Substitutions in a minibinder against glutamyl-tRNA amidotransferase

The target is a glutamyl-tRNA amidotransferase from Pseudomonadota, possibly just one domain of the protein.

Target sequence: MHHQSERIELDDGAVSSIVEKLIKQRKDSISQFQTAGRDDLVAVEQAELVVLQAYLPEQLSSAEVEAAVTAAIAESGATSAKDMGKVMGLLKARLAGRADMGQVSTLIKTQLAG

The binder is a helical miniprotein of 74 residues.

Starting design: SIKRFRRILNKIPSDLMRRLLRIVRDMDERGISERGIVYRVREELNDAGIGRLFSDVQIEILVLYLLRIARRNR

This is the structural model for those sequences.
């Protein structure tokens, strides 16, 4: 078979993973520049962040993420931190790249603790 | 979206894309930094007359994607 690697077939998961890595790098730079009082550099990084985010699906708002977490806890019957894994599994599939899963984890912990 | 990135990639002729992958693979094997590889890829696109079609962010995404391909088969 004549090879087809020269036409570079896209793997959607790989591209999304790359974009998320670049977004994290920009957020880390923003944090460092904010600490240094360099609002000029923060603005540059924020502009690039906006461009990168256009390559991902529309991100859910904080309110939408919180509602999804509340619904998943209710649906799964989760009552304590030991149930974290089943709630995370349900939300990972449901939110699929539209939310920061670290923030989701924090919200689950907060809602299960009370 | 992935569709936006795919449209950008379609602007690169297949022979140039092959060349870019070879360059990225070779530079990565020699330990050249990602920023150095990005710079080289921008130069190649400029030499082909299509460099202004690509933003710095788009070139960065392309390079990281080519690096993932180059490293997968190593």
């Amino acid at each position: 078979m004549h090879h087809q690697s020269e036409r570079i077939e896209l793997d959607d998961g790989a591209v999304s993973s790359i974009v998320e890595k670049l977004i994290k790098q920009r957020k880390d730079s923003i944090s460092q520049f904010q600490t240094a009082g360099r609002d000029d550099l923060v603005a540059v990084e924020q502009a690039e962040l906006v461009v990168l985010q256009a390559y991902l699906p529309e991100q859910l708002s904080s309110a939408e993420v919180e509602a999804a977490v509340t619904a998943a806890i209710a649906e799964s019957g989760a009552t304590s931190a030991k149930d974290m894994g089943k709630v995370m599994g349900l939300l990972k599939a449901r939110l699929a790249g539209r939310a920061d899963m670290g923030q989701v984890s924090t919200l689950i912990k907060t809602q299960l603790a009370g | 979206s992935i569709k936006r990135f795919r449209r950008i990639l379609n602007k690169i002729p297949s022979d140039l894309m092959r060349r870019l992958l070879r360059i990225v693979r070779d530079m990565d094997e020699r330990g050249i930094s990602e920023r150095g590889i990005v710079y080289r890829v921008r130069e190649e696109l400029n030499d082909a007359g299509i460099g202004r079609l690509f933003s710095d962010v788009q070139i960065e995404i392309l390079v990281l994607y080519l690096l993932r391909i180059a490293r997968r088969n190593r």

The site on the target runs from a loop containing Ile8, Leu10 and Asp11, along a helix bearing Val15, Ile18 and Leu22, to a neighboring helix bearing Val51, Leu52 and Tyr55. It is largely hydrophobic, with charged residues around the rim, and the starting design meets it mainly with helices 1 and 4.

All structures and binding outcomes described here come from computation, and none is measured. Every substitution is in the binder, and each mutant is built from the best design so far and compared with it.

Mutant 1. Arg4→Lys with Arg22→Tyr is computed to be about neutral. In helix 1, Arg4 hydrogen bonds to the backbone of target Ala54, whereas Lys4 lies against target Tyr55. Position 22, in helix 2, makes no lasting contact with either side chain. Lysine retains the length and positive charge of arginine, which may be why the exchange is tolerated. The starting design remains the best so far.

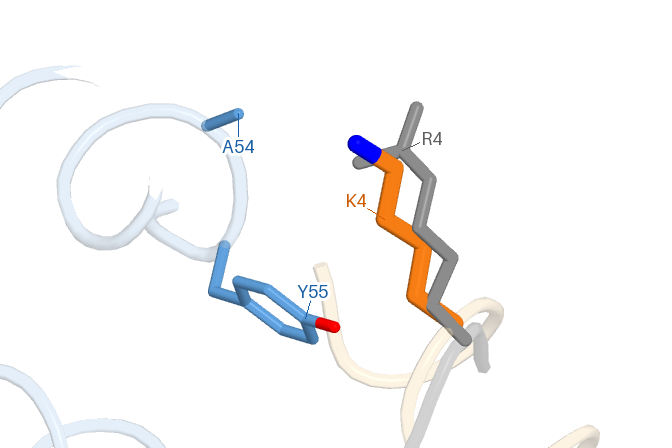
Arg4→Lys beside target Ala54 and Tyr55, with the old side chain in gray, the new one in orange and target residues in blue. Here and below, any dashes link polar atoms that lie close in one sampled model; the description keeps to bonds found in a majority of the models.

Mutant 2. Ser1→Ala, at the binder's N-terminus, is computed to be favorable. Ser1 makes a backbone-to-backbone hydrogen bond with target Ala54. Ala1 makes one with target Tyr55 instead, adds a backbone hydrogen bond to target Asp12 and rests against Val15 and Ser16. Binder Ile2 gains contacts with target Leu10, Asp11 and Asp12, while binder Arg6 loses its salt bridge to Asp12. A methyl group probably settles beside the nonpolar Val15 more readily than a hydroxyl does. Ala1 is carried forward.

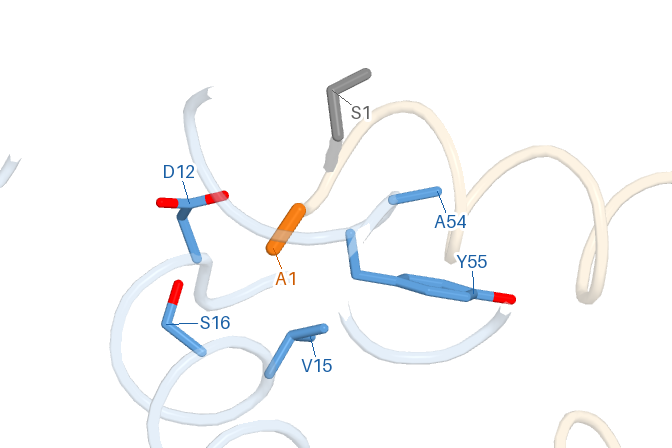
Ser1→Ala with target Asp12, Val15, Ser16, Ala54 and Tyr55.

Mutant 3. Combining Arg4→Gln and Arg18→Phe is computed to be strongly unfavorable. In the best design so far, Arg4 bonds to the backbone of target Ala54 and leans on Ala54 and Tyr55, while binder Arg18, in helix 2, has no persistent partner. The mutant cannot be placed reliably on the target, so there are no new contacts to show which substitution is responsible. Both are discarded.

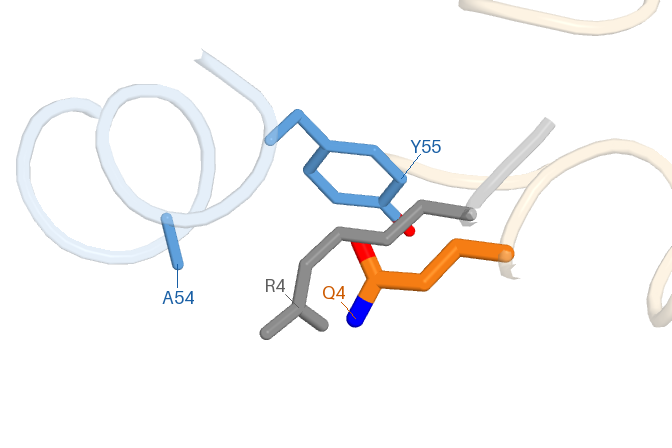
Arg4→Gln near target Ala54 and Tyr55.

Mutant 4. Arg4→Ala on its own is computed to be unfavorable. Alanine still touches target Tyr55 but gives up the hydrogen bond and contact with Ala54. Nearby, binder Ala1 loses its hold on target Asp12 and Ser16. Lysine also lacked the Ala54 bond without evident cost, so the likelier explanation is the loss of a long, positive side chain. Arg4 stays.

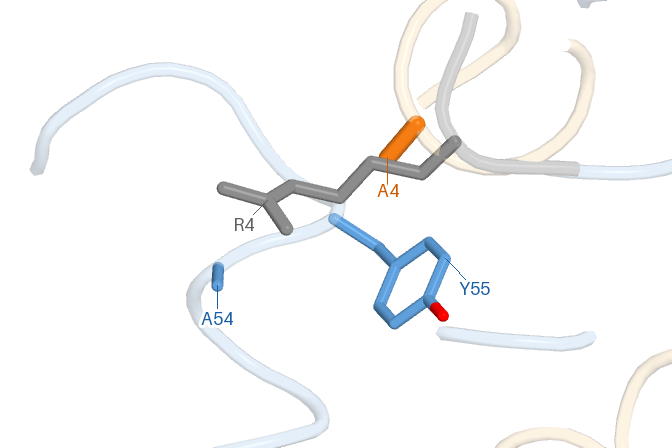
Arg4→Ala beside target Ala54 and Tyr55.

Mutant 5. An unfavorable result is computed for Ala1→Ser together with Arg4→Ala. Ser1 keeps the backbone bond to target Tyr55 but loses Asp12, Val15 and Ser16, and Ala4 again touches only Tyr55. Binder Ile2 also loses its backbone bond to target Asp12. Returning to serine does not rescue Ala4, and neither substitution is kept.

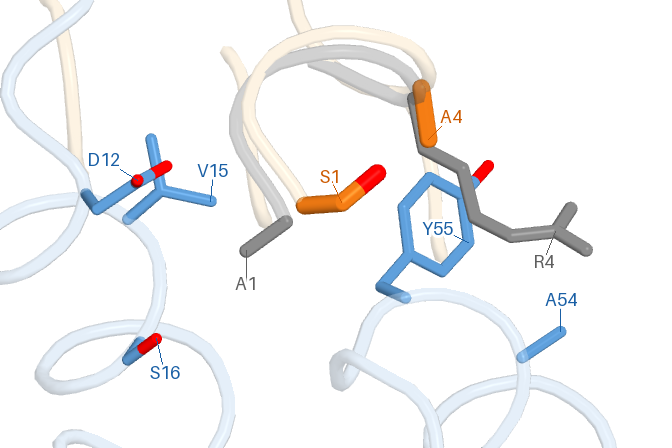
Ala1→Ser and Arg4→Ala with target Asp12, Val15, Ser16, Ala54 and Tyr55.

Mutant 6. Leu66→Ile, in helix 4, makes essentially no computed difference. Leu66 only grazes target Ile8, and Ile66 has no consistent contact at all. Swapping hydrophobic isomers at the edge of the interface apparently puts little at stake, and Leu66 is retained.

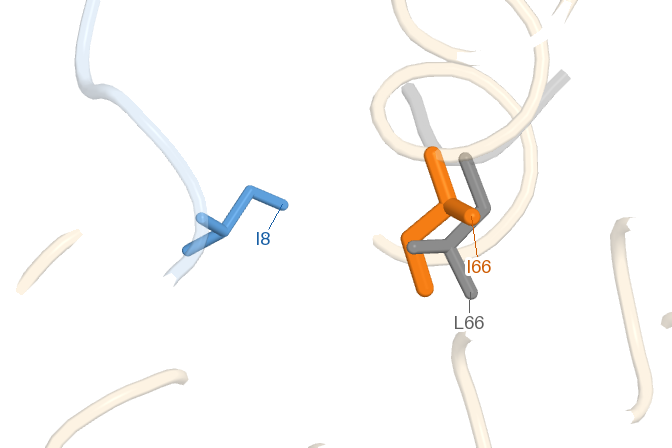
Leu66→Ile near target Ile8.

Mutant 7. Ile2→Leu is computed to be neutral. At the start of helix 1, both residues lie against target Leu10 and Asp12 and bond to Asp12 through their backbone. Leucine drops only the contact with target Asp11. A similarly sized aliphatic side chain seems to do the same job, so Ile2 remains.

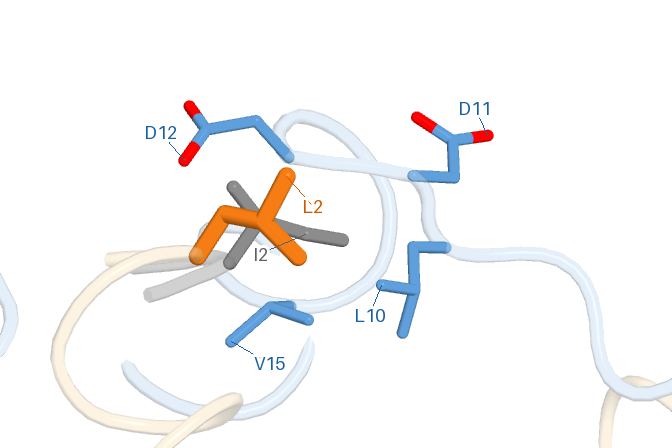
Ile2→Leu with target Leu10, Asp11, Asp12 and Val15.

Mutant 8. The pair Arg4→Val and Val57→Gln is computed to be highly unfavorable. Val57, in helix 4, normally sits against target Glu48, Val51 and Leu52, and Arg4 against Ala54 and Tyr55. No dependable binding arrangement emerges for the mutant. Shortening position 4 and putting a polar amide on a mostly nonpolar patch could each do harm, but their effects cannot be separated. The pair is dropped.

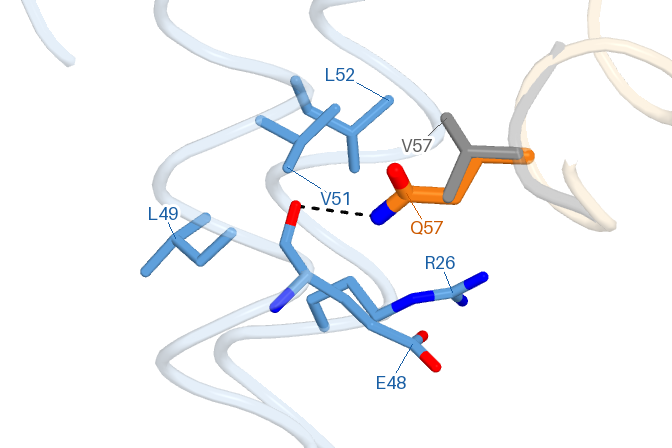
Val57→Gln with target Arg26, Glu48, Leu49, Val51 and Leu52.

Mutant 9. With no other change, Arg4→Gln is computed to be unfavorable. Gln4 touches target Tyr55 but not Ala54, and binder Ala1 comes away from target Asp12, Val15 and Ser16. A shorter, uncharged polar residue seems unable to support the N-terminus as arginine does. The loss is milder than in mutant 3, suggesting that Arg18→Phe added to the damage there. Arg4 is kept.

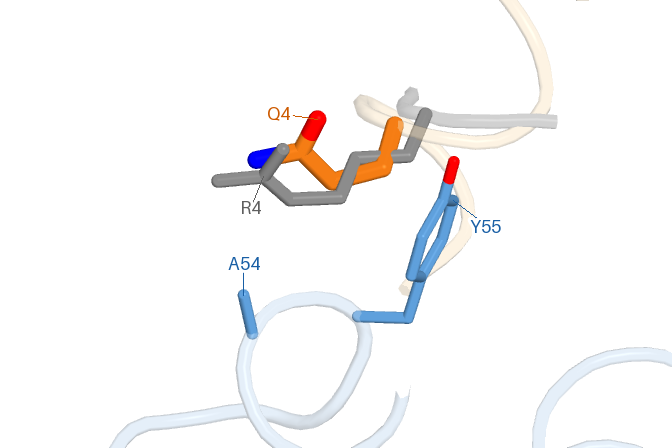
Arg4→Gln beside target Ala54 and Tyr55.

Mutant 10. Glu34→Arg plus Asp56→Glu gives an unfavorable computed outcome. In helix 3, Glu34 forms a salt bridge with target Lys21, which Arg34 exchanges for a hydrogen bond to target Gln25. In helix 4, Asp56 sits close to the like charge of target Glu48, while Glu56 has no regular contact. Losing the salt bridge may outweigh any relief from repulsion, though neither substitution is tested alone. Both are set aside.

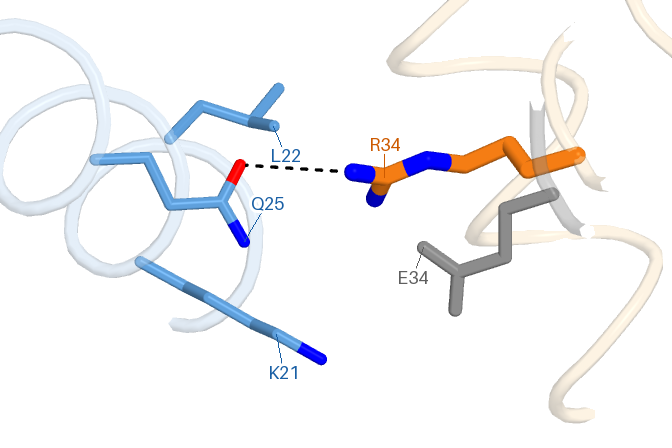
Glu34→Arg with target Lys21, Leu22 and Gln25.

Mutant 11. Together, Ile2→Tyr and Ser14→Leu are computed to be unfavorable. Tyr2 keeps target Leu10 and Asp12, including the backbone bond, but loses Asp11. Binder position 14, in helix 2, stays clear of the target either way. Since the neutral Leu2 has the same contacts as Tyr2, these contacts do not explain the result. Ile2 and Ser14 stay.

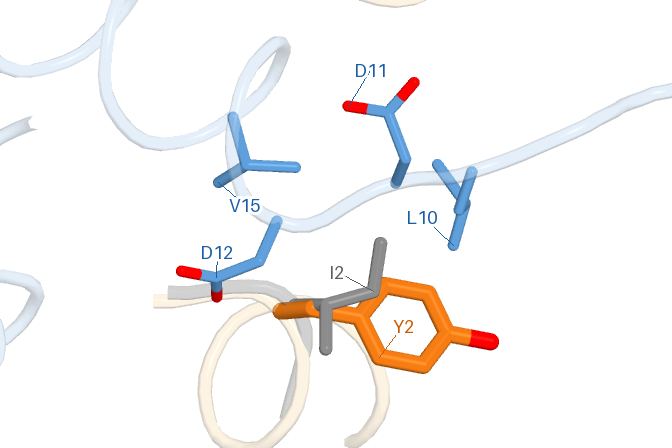
Ile2→Tyr with target Leu10, Asp11, Asp12 and Val15.

Mutant 12. The computed effect of Met17→Ile is negligible. Both side chains reach from helix 2 to target Ile8, and binder Arg6 picks up a contact with target Leu10. Either hydrophobic residue appears adequate to cover Ile8, and Met17 is left in place.

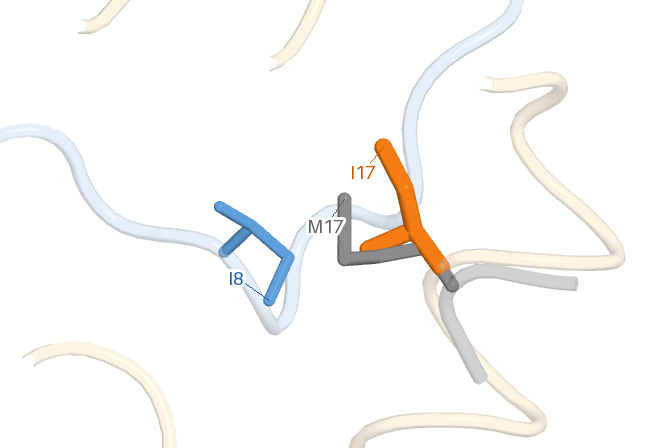
Met17→Ile beside target Ile8.

Mutant 13. Arg4→Asp is computed to be unfavorable. Asp4 holds neither target Ala54 nor Tyr55, and binder Ala1 shifts toward Ala54, leaving target Asp12, Val15 and Ser16. Aspartate is short and negative, and this spot lies near the end of a target helix, where exposed backbone carbonyls would be expected to prefer a positive charge. Arg4 is retained.

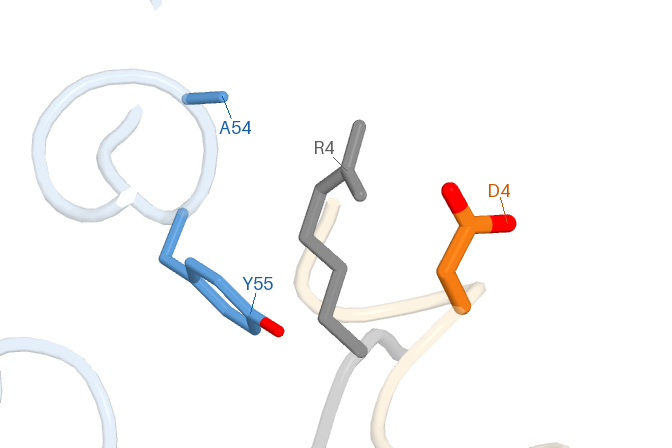
Arg4→Asp near target Ala54 and Tyr55.

Mutant 14. Leu64→Phe and Tyr65→Leu, neighbors in helix 4, are computed to be unfavorable as a pair. Phe64 keeps target Ile18 and Leu22 and adds Lys21. Leu65 preserves the contacts with target Ala14, Val15 and Ile18, but cannot make tyrosine's hydrogen bonds to the backbone of target Glu9 and Asp11. Binder Ala1 also loses several contacts. The missing hydroxyl is a plausible cause, although the bulk of Phe64 may contribute. Neither is adopted.

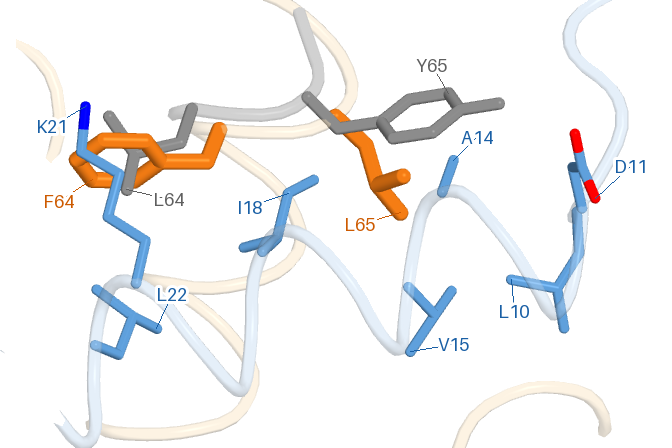
Leu64→Phe and Tyr65→Leu with target Leu10, Asp11, Ala14, Val15, Ile18, Lys21 and Leu22.

Mutant 15. Ile8→Met with Val57→Ala is computed to be favorable. Binder position 8, in helix 1, just brushes target Tyr55 before and after. Ala57 gives up target Val51, keeps Glu48 and Leu52, and gains a backbone hydrogen bond to Glu48. Binder Ser55 now also bonds to target Glu48, and binder Gln58 meets target Val51. The smaller side chain may let the start of helix 4 approach more closely, but a role for Met8 cannot be excluded. Both are carried forward.

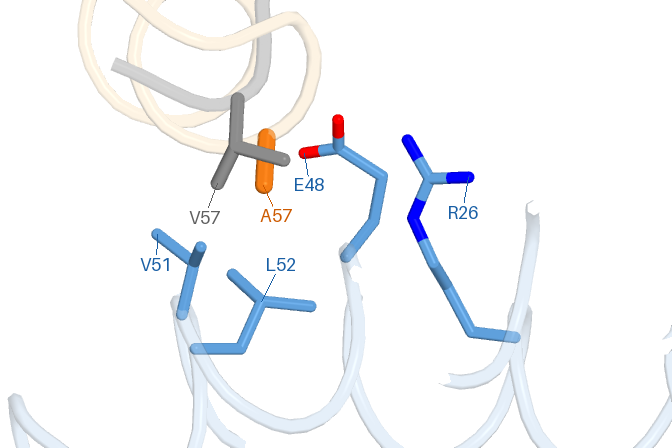
Val57→Ala with target Arg26, Glu48, Val51 and Leu52.

Mutant 16. A favorable outcome is computed for Ile61→Leu with Arg68→Tyr, both in helix 4. Leu61 keeps target Val19 and Tyr55 and trades Leu52 for Ile18. Arg68 touches only target Ala14, whereas Tyr68 lies against both Ala14 and Asp11 and hydrogen bonds to Asp11. Binder Asp56 gains a backbone bond to target Glu48, while binder Ala1 loses its bond to target Asp12. Leucine's different branching and tyrosine's ring and hydroxyl could each improve the fit. The two enter the best design so far together.

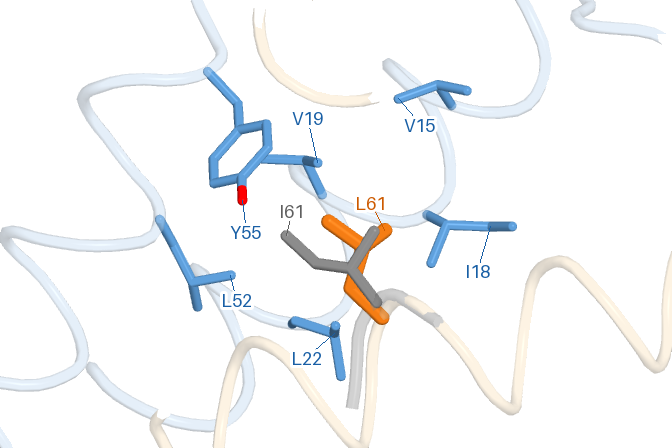
Ile61→Leu with target Val15, Ile18, Val19, Leu22, Leu52 and Tyr55.

Mutant 17. Gln58→Glu, in helix 4, leaves predicted binding about unchanged. Both residues touch target Val51 and hydrogen bond to target Tyr55, and glutamate also rests against Tyr55. Their similar shape and shared ability to accept a hydrogen bond probably account for the tie. Gln58 stays.

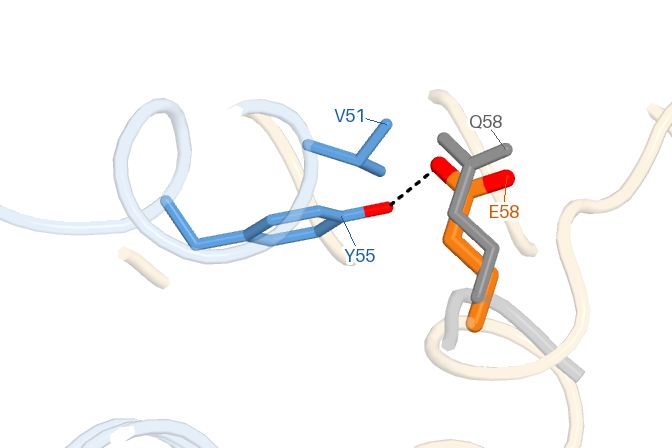
Gln58→Glu with target Val51 and Tyr55.

The best design overall is mutant 16, which carries Ser1→Ala, Ile8→Met, Val57→Ala, Ile61→Leu and Arg68→Tyr. It is computed to be far more favorable than the starting design, and its interface is predicted with confidence.

Final design: AIKRFRRMLNKIPSDLMRRLLRIVRDMDERGISERGIVYRVREELNDAGIGRLFSDAQIELLVLYLLYIARRNR

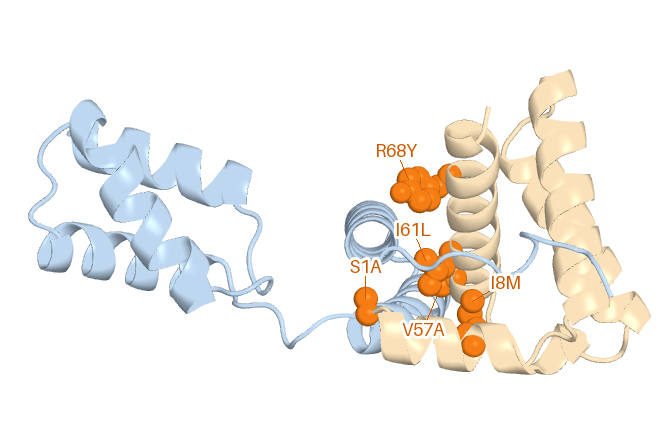
The final complex, with the target in pale blue, the binder in pale orange and the side chains that differ from the start as orange spheres.

The predictions favor a binder whose helix 4 covers the target's hydrophobic center and hydrogen bonds to its rim. Binder Leu61 and Leu64 together cover target Ile18, Val19, Leu22 and Tyr55. Tyrosines at binder positions 65 and 68 combine nonpolar contact with hydrogen bonds around target Asp11. A small residue at binder position 57 accompanies backbone bonding to target Glu48, position 58 needs a hydrogen-bonding partner for target Tyr55 and accepts glutamine or glutamate, and binder Glu60 pairs with target Arg26. The support for Ala57, Leu61 and Tyr68 comes only from paired substitutions.

At the N-terminus, the predictions favor alanine at binder position 1 against target Val15, isoleucine or leucine at position 2 against target Leu10, and a long, positive side chain at position 4 beside target Ala54 and Tyr55. Binder Phe5 adds hydrophobic cover, and positions 17 and 66 tolerate conservative hydrophobic swaps. The clearest thing to avoid is a shorter neutral or acidic residue at position 4. On the weaker evidence of double mutants, the predictions also argue against glutamine at binder position 57, phenylalanine at 18, reversing the charge at 34 and replacing Tyr65 with a side chain that cannot hydrogen bond.